Q: How can an antibody cover a helical surface where a tryptophan and several leucines lie among arginines and acidic groups, so that greasy and charged side chains need partners side by side? The target is a DUF4254 domain-containing protein from Actinomycetes.

Target sequence: MSKTSEREAVMDRLWEEHLRATFPDRLRGAEPAGIEMVLLDAAIAGCVSTWQDNGGYLDNELLRILRKRIADLDQVLPLLTDTEELRYCWRLHRLAVHAADSGARLH

Starting antibody Fv: VH: EVQLVQSGAEVKKPGSSVKVSCKASGYISTNGIVSWVRQAPGQGLEWMGEIDPKVGFTYYAQKFQGRVTITADESTSTAYMELSSLRSEDTAVYYCARLEFEDDTFETYWGQGTLVTVSS VL: NFMLTQPHSVSESPGKTVTISCTRSSGSIDRLFLQWYQQRPGSAPTTVIYRGDERPSGVPDRFSGSIDSSSNSASLTISGLKTEDEADYYCQSYDLETSQWVFGGGTKLTVL

Folding the sequences together gives this model.
């Protein structure tokens, strides 16, 4: 299996795990470090959905947005105190990083 | 609660590869991450990489990128670490470590270690 | 990557208290990824603290962990020292920027 095909398979599995996950109720309306968690979640999901729809491609604007949201997650993760919230956000961070790495390689 | 049992000691020649297994038993959650960590004689712990067995997601330490491959077989609850192009400085005890993050835990469980000796 | 710096060795008498530091070189130290391991000679490591200050089942309450944001460090404190506590101790944390786990250099505890 090629590295590109392997990355796509991992991305598909990570995306499926995200779709099955329930957004933590305590994060609704929360703004740790001034970051609106519902919008952060939605922005990353939008980038990954576009990545999947376009065969692993992210244009420069989407890649910029995704990298910004990864930086936001880097600020949020140390502030979390609950394991459910940590589990959700850490998996989301991995999804975003993997999508950004995969999308950048097609440029 | 989780027990990790690793494959036995190996003696290898420079330039060859080694593959170490790590079988989990007991209660095994679906949200575990398996790391591989090595310890050269008289030295500290060195993280090599990890796999999320549920999805196949891997990260490797920069030092080992290109030489290490970590895989998992969910049907047997077994993770594997393969290190290629072995050198004498790869002589170490290799540990698997499983980070459980199900429910309210974030605790790590360790295998017993596997000695890999690289000598000519 | 950041580094986690520990003293090379510490020693103390039975019954006394010792504190082992773990200082993060860059970025803020955090609680949730911070773990401490005990490794006796010839044995695999075992977890004595996770999430910065929580104990696994079976670890005595004389082991405690803490975080000090002002010094960007974590501490493992062992009170009522016993000879069986003589071991190497490692801290570990996670580098979100590189997706790497990082170990401290380890501390040899001698119980005199």
């Amino acid at each position: 299996m090629s590295k590109t095909s392997e990355r796509e398979a991992v991305m598909d599995r990570l995306w499926e795990e995200h779709l099955r996950a329930t957004f933590p109720d305590r994060l609704r309306g929360a703004e740790p470090a001034g970051i609106e968690m519902v919008l952060l979640d939605a922005a990353i999901a939008g980038c990954v959905s576009t990545w999947q729809d376009n065969g692993g491609y992210l244009d420069n604007e989407l890649l910029r947005i995704l990298r910004k949201r990864i930086a936001d997650l880097d600020q949020v993760l140390p502030l979390l105190t609950d394991t459910e919230e940590l589990r959700y956000c850490w998996r989301l961070h991995r999804l975003a990083v993997h999508a950004a790495d995969s999308g950048a390689r097609l440029h | 609660e989780v027990q990790l049992v690793q494959s036995g000691a190996e003696v290898k020649k420079p330039g060859s590869s080694v593959k170490v297994s790590c079988k989990a038993s007991g209660y095994i959650s679906t949200n575990g991450i398996v790391s591989w960590v090595r310890q050269a004689p008289g030295q500290g712990l060195e993280w090599m990489g990890e796999i999320d067995p549920k999805v196949g997601f891997t990260y490797y330490a920069q030092k080992f990128q290109g030489r290490v491959t970590i895989t998992a077989d969910e049907s047997t609850s077994t993770a594997y670490m393969e290190l290629s192009s072995l050198r004498s400085e790869d002589t170490a005890v290799y540990y698997c470590a499983r980070l459980e993050f199900e429910d309210d835990t974030f605790e790590t469980y360790w295998g017993q270690g596997t000695l890999v000796t690289v000598s000519s | 990557n950041f580094m986690l710096t520990q003293p090379h060795s510490v020693s103390e008498s039975p019954g006394k208290t010792v504190t082992i530091s773990c200082t993060r070189s860059s970025g803020s130290i955090d609680r949730l990824f911070l773990q401490w391991y005990q490794q006796r000679p010839g044995s695999a490591p075992t977890t004595v603290i996770y999430r910065g200050d929580e104990r696994p089942s079976g670890v005595p309450d004389r082991f405690s962990g803490s975080i000090d944001s002002s010094s960007n460090s974590a501490s493992l404190t062992i009170s009522g020292l016993k000879t069986e506590d003589e071991a190497d101790y490692y801290c570990q944390s996670y580098d979100l920027e590189t997706s790497q786990w990082v170990f401290g250099g380890g501390t040899k505890l001698t119980v005199l």

A: The structures and outcomes here all come from prediction, with no binding measurements behind them. HC and LC mark the binder's heavy and light chains, each numbered sequentially, and residues without either label are the target's. Each trial is compared with the parent, the best design up to that point.

Q: What do HC E50Q and HC G56I do?

A: The variant ranks far worse. In CDR-H2, HC Glu50 forms a salt bridge with Arg94, while HC Gly56 grazes Val10 and Arg13. The variant cannot be placed reliably, so lost charge pairing and crowding by isoleucine are only possible causes.

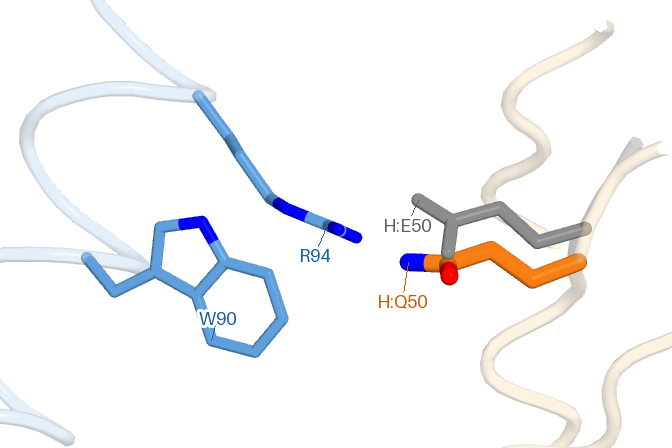
HC E50Q overlaid on the parent's pose, with the old side chain gray, the new one orange, and target Trp90 and Arg94 blue. The close-ups each come from a single predicted structure, whose polar contacts are dashed; the description keeps to bonds found in a majority of the models.

Q: And HC V55T with LC L96F?

A: The ranking hardly moves, so the parent stays. HC Thr55 keeps valine's backbone hydrogen bond to Arg13 but loses its packing against Arg13 and Leu14. LC Leu96 touches Asp74, Leu77 and His93, whereas phenylalanine retains only Leu77. New packing of HC Tyr59 against Arg94 may compensate.

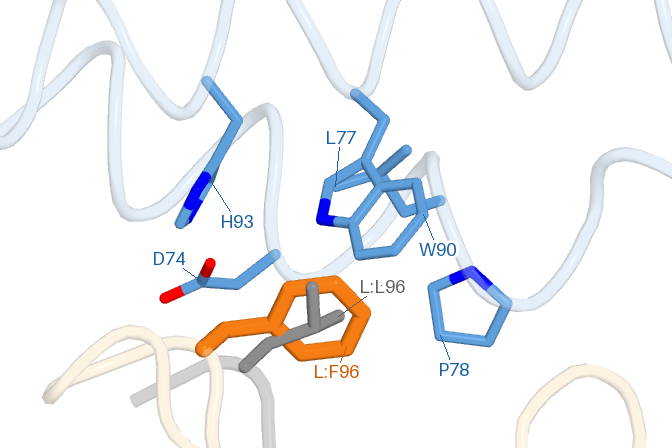
LC L96F beside target Asp74, Leu77, Pro78, Trp90 and His93.

Q: What about HC L99F and HC D103L, in CDR-H3?

A: The predicted effect is strongly negative. HC Leu99 rests against Trp90, and HC Asp103 skims Thr83 and Arg87. No dependable pose emerges, but phenylalanine may be too bulky for the space beside Trp90.

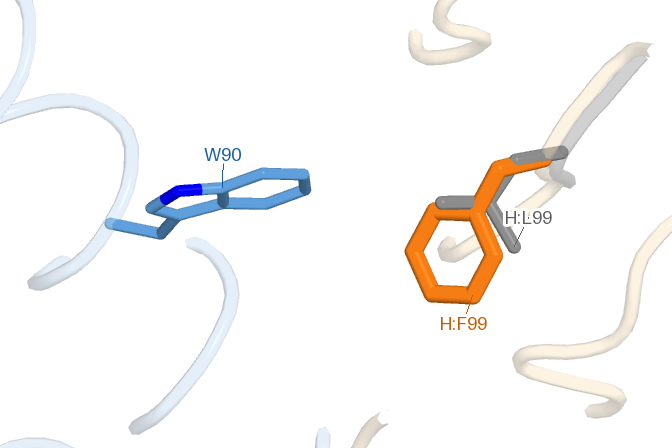
HC L99F superimposed on the parent's pose near target Trp90.

Q: How do HC F101L and LC Y94L fare?

A: They underperform badly in silico. HC Phe101 lies against Arg87, with a backbone hydrogen bond to it, and LC Tyr94 meets Trp90. Flat rings suit both arginine and tryptophan, which could explain the loss, though the variant's placement is uncertain.

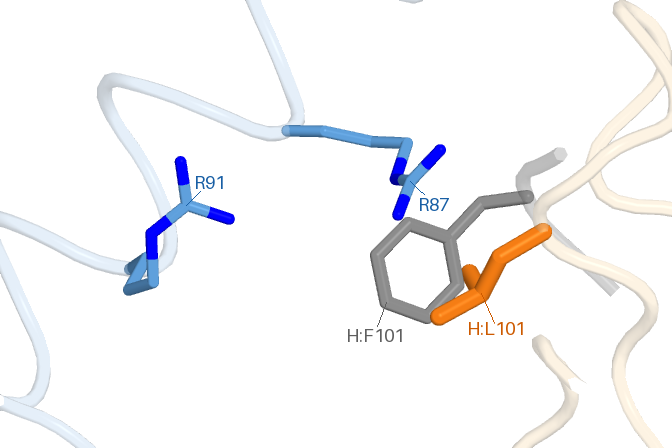
HC F101L with target Arg87 and Arg91.

Q: What happens in CDR-H1 with HC N31W and HC I33Q?

A: This pair ranks worse. HC Asn31 touches Arg87 and hydrogen-bonds to Arg91, while HC Ile33 only brushes Arg94. Tryptophan may fit poorly between the arginines, but there is no trustworthy pose to show it.

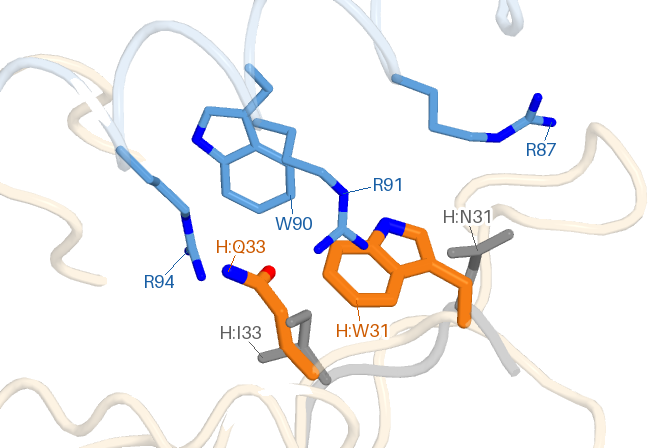
HC N31W and HC I33Q laid onto the parent's pose by target Arg87, Trp90, Arg91 and Arg94.

Q: And HC D52Y alone?

A: It is predicted to diminish binding sharply. HC Asp52 makes a salt bridge with Arg91, and the tyrosine variant has no well-defined pose. A large neutral ring probably cannot stand in for a compact acid here.

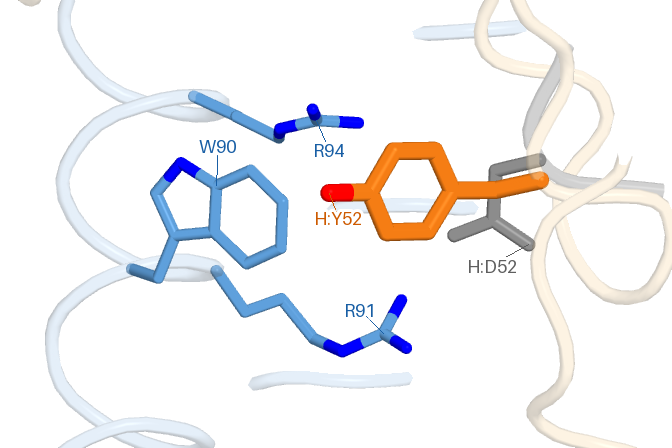
HC D52Y overlaid on the parent's pose near target Trp90, Arg91 and Arg94.

Q: What comes of HC F57L with LC L96W?

A: The modelled interface improves greatly, and this becomes the parent. HC Leu57 keeps phenylalanine's contacts with Val10, Arg94 and His98 but releases Leu14. LC Trp96 holds Leu77 and trades Asp74 and His93 for Trp90, while HC Phe106 moves from Trp90 to Thr83. The broad indole may fill the hydrophobic patch better, but neither mutation is tested alone.

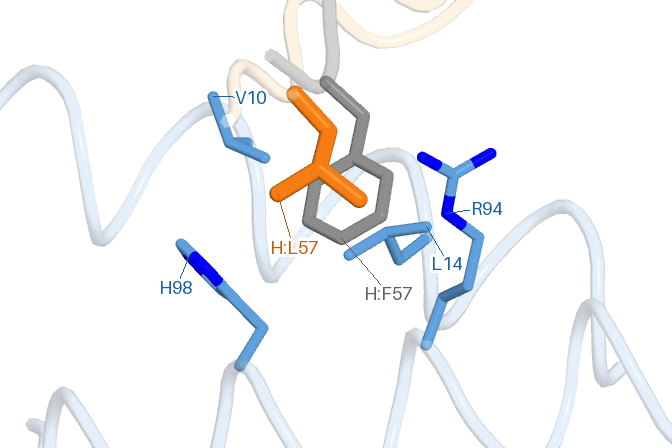
HC F57L among target Val10, Leu14, Arg94 and His98.

Q: Does HC E50D change anything?

A: The predicted effect is neutral, and it is not carried forward. Aspartate preserves glutamate's salt bridge with Arg94, suggesting that either length of acid serves.

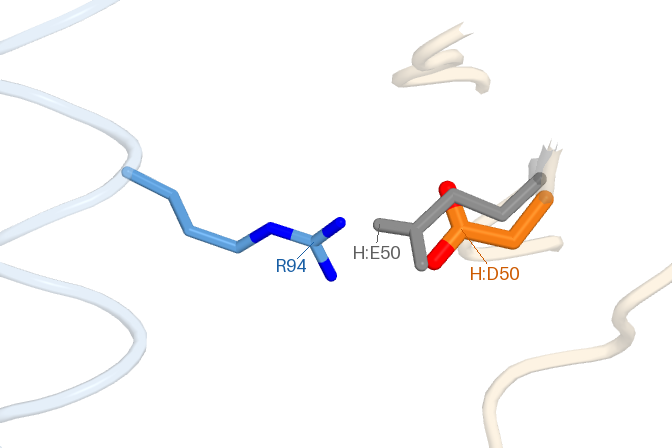
HC E50D next to target Arg94.

Q: What about HC V55R and HC Y59W?

A: Together they rank far worse. In this parent, HC Val55 nestles against Arg13, Leu14 and Glu17, and HC Tyr59 against Arg94. The new contacts are unresolved, though an added arginine could crowd or repel Arg13.

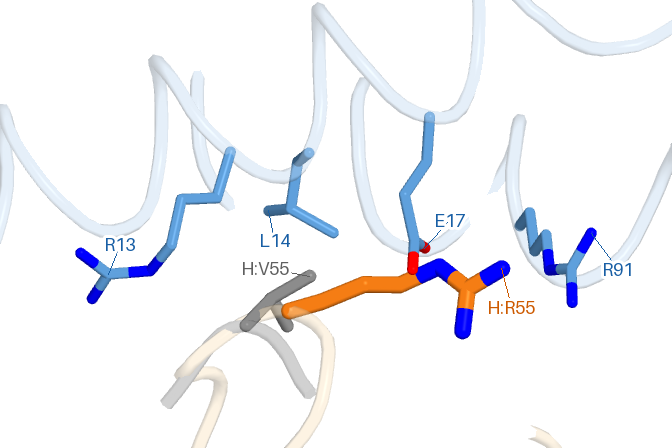
HC V55R superimposed on the parent's pose with target Arg13, Leu14, Glu17 and Arg91.

Q: How does HC I33Q do alongside LC Y94W?

A: The modelled interface deteriorates severely. HC Gln33 exchanges isoleucine's packing on Trp90 for packing and a hydrogen bond with Arg94, and HC Asn31 loses its bond to Arg91. LC Trp94 touches Trp90 as tyrosine does. Less nonpolar cover on Trp90 is a plausible cost, though either mutation could be responsible.

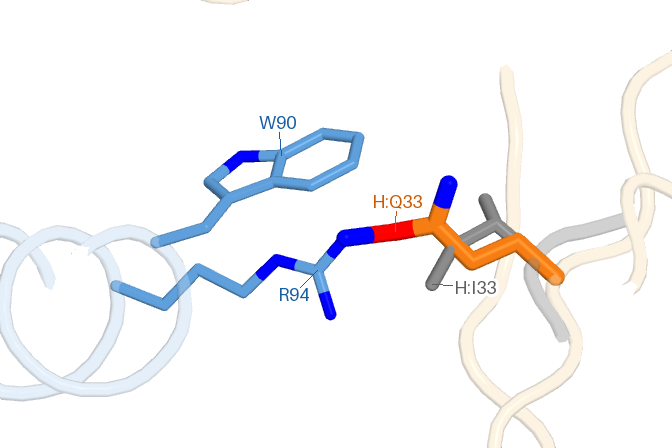
HC I33Q beside target Trp90 and Arg94.

Q: And HC N31Q?

A: It ranks level with the parent, which is retained. The longer amide hydrogen-bonds to Arg91 just as asparagine does, so the chemistry changes little.

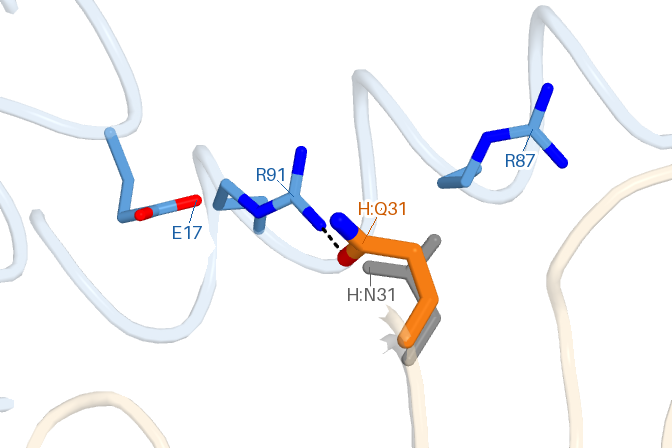
HC N31Q with target Glu17, Arg87 and Arg91.

Q: What if HC Y59W is paired with HC F101R?

A: The variant underperforms heavily in silico. HC Trp59 keeps the Arg94 contact. HC Phe101 lies against Arg87 and Trp90, but arginine scarcely reaches Arg87 and loses the backbone hydrogen bond. A positive charge is probably unwelcome among the target's arginines.

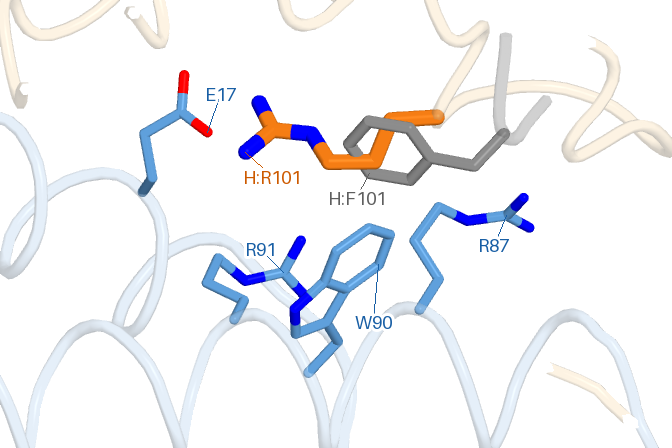
HC F101R near target Glu17, Arg87, Trp90 and Arg91.

Q: What does HC Y59W do by itself?

A: It ranks worse. Tryptophan leans on Val97 instead of tyrosine's partner, Arg94. The drop is smaller than in either pairing, suggesting that HC V55R and HC F101R each add a cost.

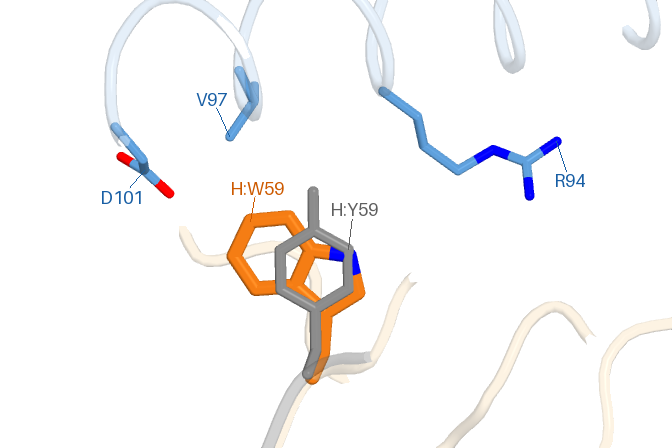
HC Y59W with target Arg94, Val97 and Asp101.

Q: How about LC F33Q, in CDR-L1?

A: The predicted effect is large and negative. LC Phe33 covers Leu86 and Trp90, which glutamine only grazes, and neighbouring LC Leu32 also loses Leu86. A polar amide appears to be a poor match for this greasy spot.

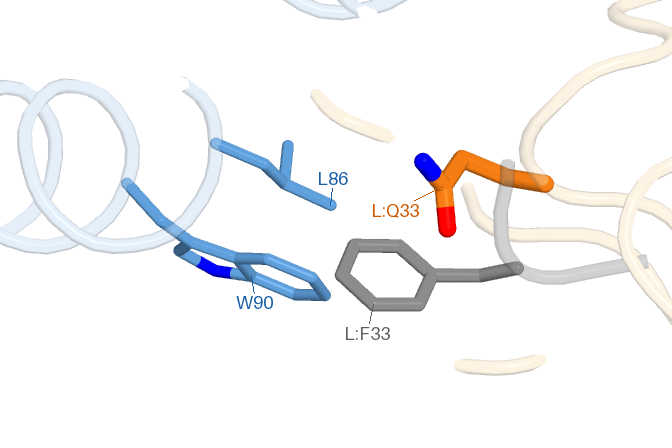
LC F33Q beside target Leu86 and Trp90.

Q: What follows from HC N31D with LC E97S?

A: The pair is predicted to boost binding and becomes the parent. HC Asp31 replaces a hydrogen bond to Arg91 with salt bridges to Arg87 and Arg91. LC Ser97 removes a negative charge that sits close to Asp74. Both make electrostatic sense, and their contributions cannot be separated.

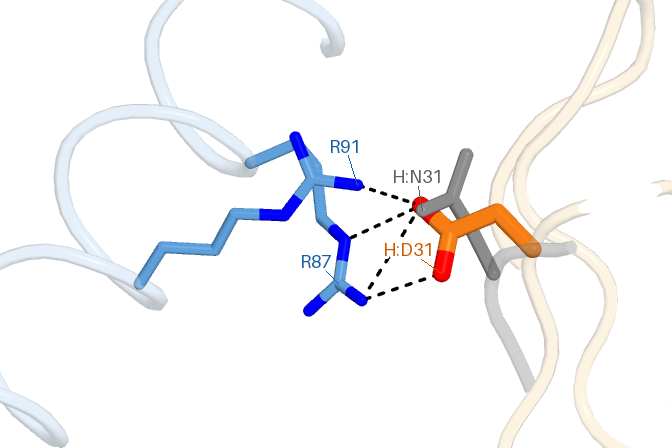
HC N31D with target Arg87 and Arg91.

Q: And HC T105L with LC Y94V?

A: They perform about the same in silico, so neither is kept. HC Leu105 reaches Thr83 and Leu86, where threonine has no lasting contact. LC Val94 gives up tyrosine's packing on Trp90 and hydrogen bonds to Trp90 and Arg94. Gain and loss may cancel, though the pose also shifts.

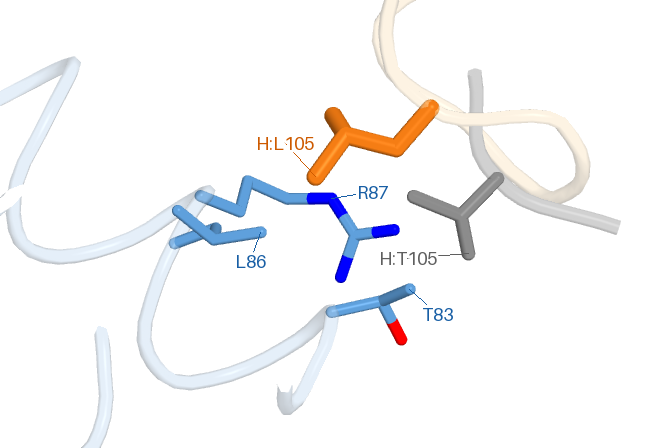
HC T105L near target Thr83, Leu86 and Arg87.

Q: What does LC F33L do?

A: It ranks better and becomes the parent. Leucine covers Leu86 and Trp90 as phenylalanine does, so given the glutamine result, nonpolar character seems to matter more than a ring. Elsewhere, HC Asp52 gains a salt bridge to Arg94, but HC Asp31 loses its bridge to Arg91 and nears the like-charged Glu17, which HC Lys54 releases. These mixed changes do not clearly explain the gain.

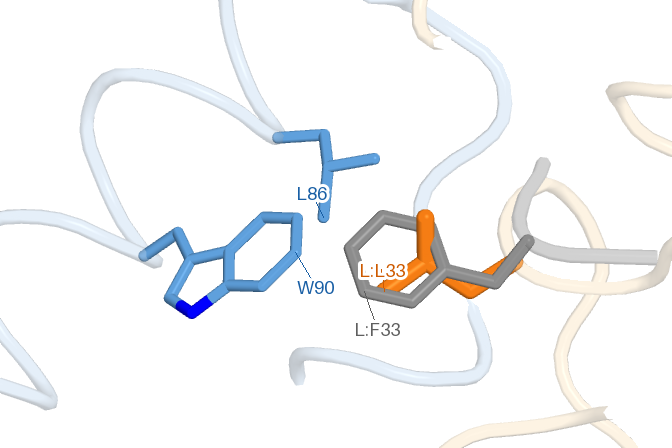
LC F33L beside target Leu86 and Trp90.

Q: Which design ranks highest overall?

A: The one carrying HC N31D, HC F57L, LC F33L, LC L96W and LC E97S. It ranks far better than the start, and its interface is predicted with confidence.

Final sequence: VH: EVQLVQSGAEVKKPGSSVKVSCKASGYISTDGIVSWVRQAPGQGLEWMGEIDPKVGLTYYAQKFQGRVTITADESTSTAYMELSSLRSEDTAVYYCARLEFEDDTFETYWGQGTLVTVSS VL: NFMLTQPHSVSESPGKTVTISCTRSSGSIDRLLLQWYQQRPGSAPTTVIYRGDERPSGVPDRFSGSIDSSSNSASLTISGLKTEDEADYYCQSYDWSTSQWVFGGGTKLTVL

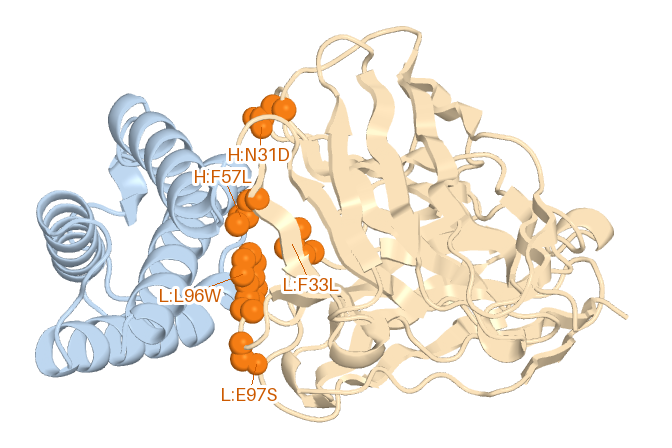
The final complex, with the target pale blue, the binder pale orange, and side chains that differ from the start as orange spheres.

Q: So what does this target want from a binder?

A: The predictions favor nonpolar cover around Leu86 and Trp90, supplied by HC Ile33, HC Leu99, HC Phe101, HC Phe106, LC Leu32, LC Leu33, LC Trp96 and LC Trp101. Modest aliphatic side chains, HC Val55 and HC Leu57, suit the helix bearing Val10 and Leu14.

They also favor acids facing the arginines, with HC Asp31 at Arg87 and HC Asp52 at Arg94, and perhaps a neutral residue at LC 97, near Asp74. Single mutations argue against glutamine at LC 33, tyrosine at HC 52 and tryptophan at HC 59. Paired mutations warn, less directly, against arginine at HC 55 or HC 101, extra bulk at HC 99, and removing the acid at HC 50.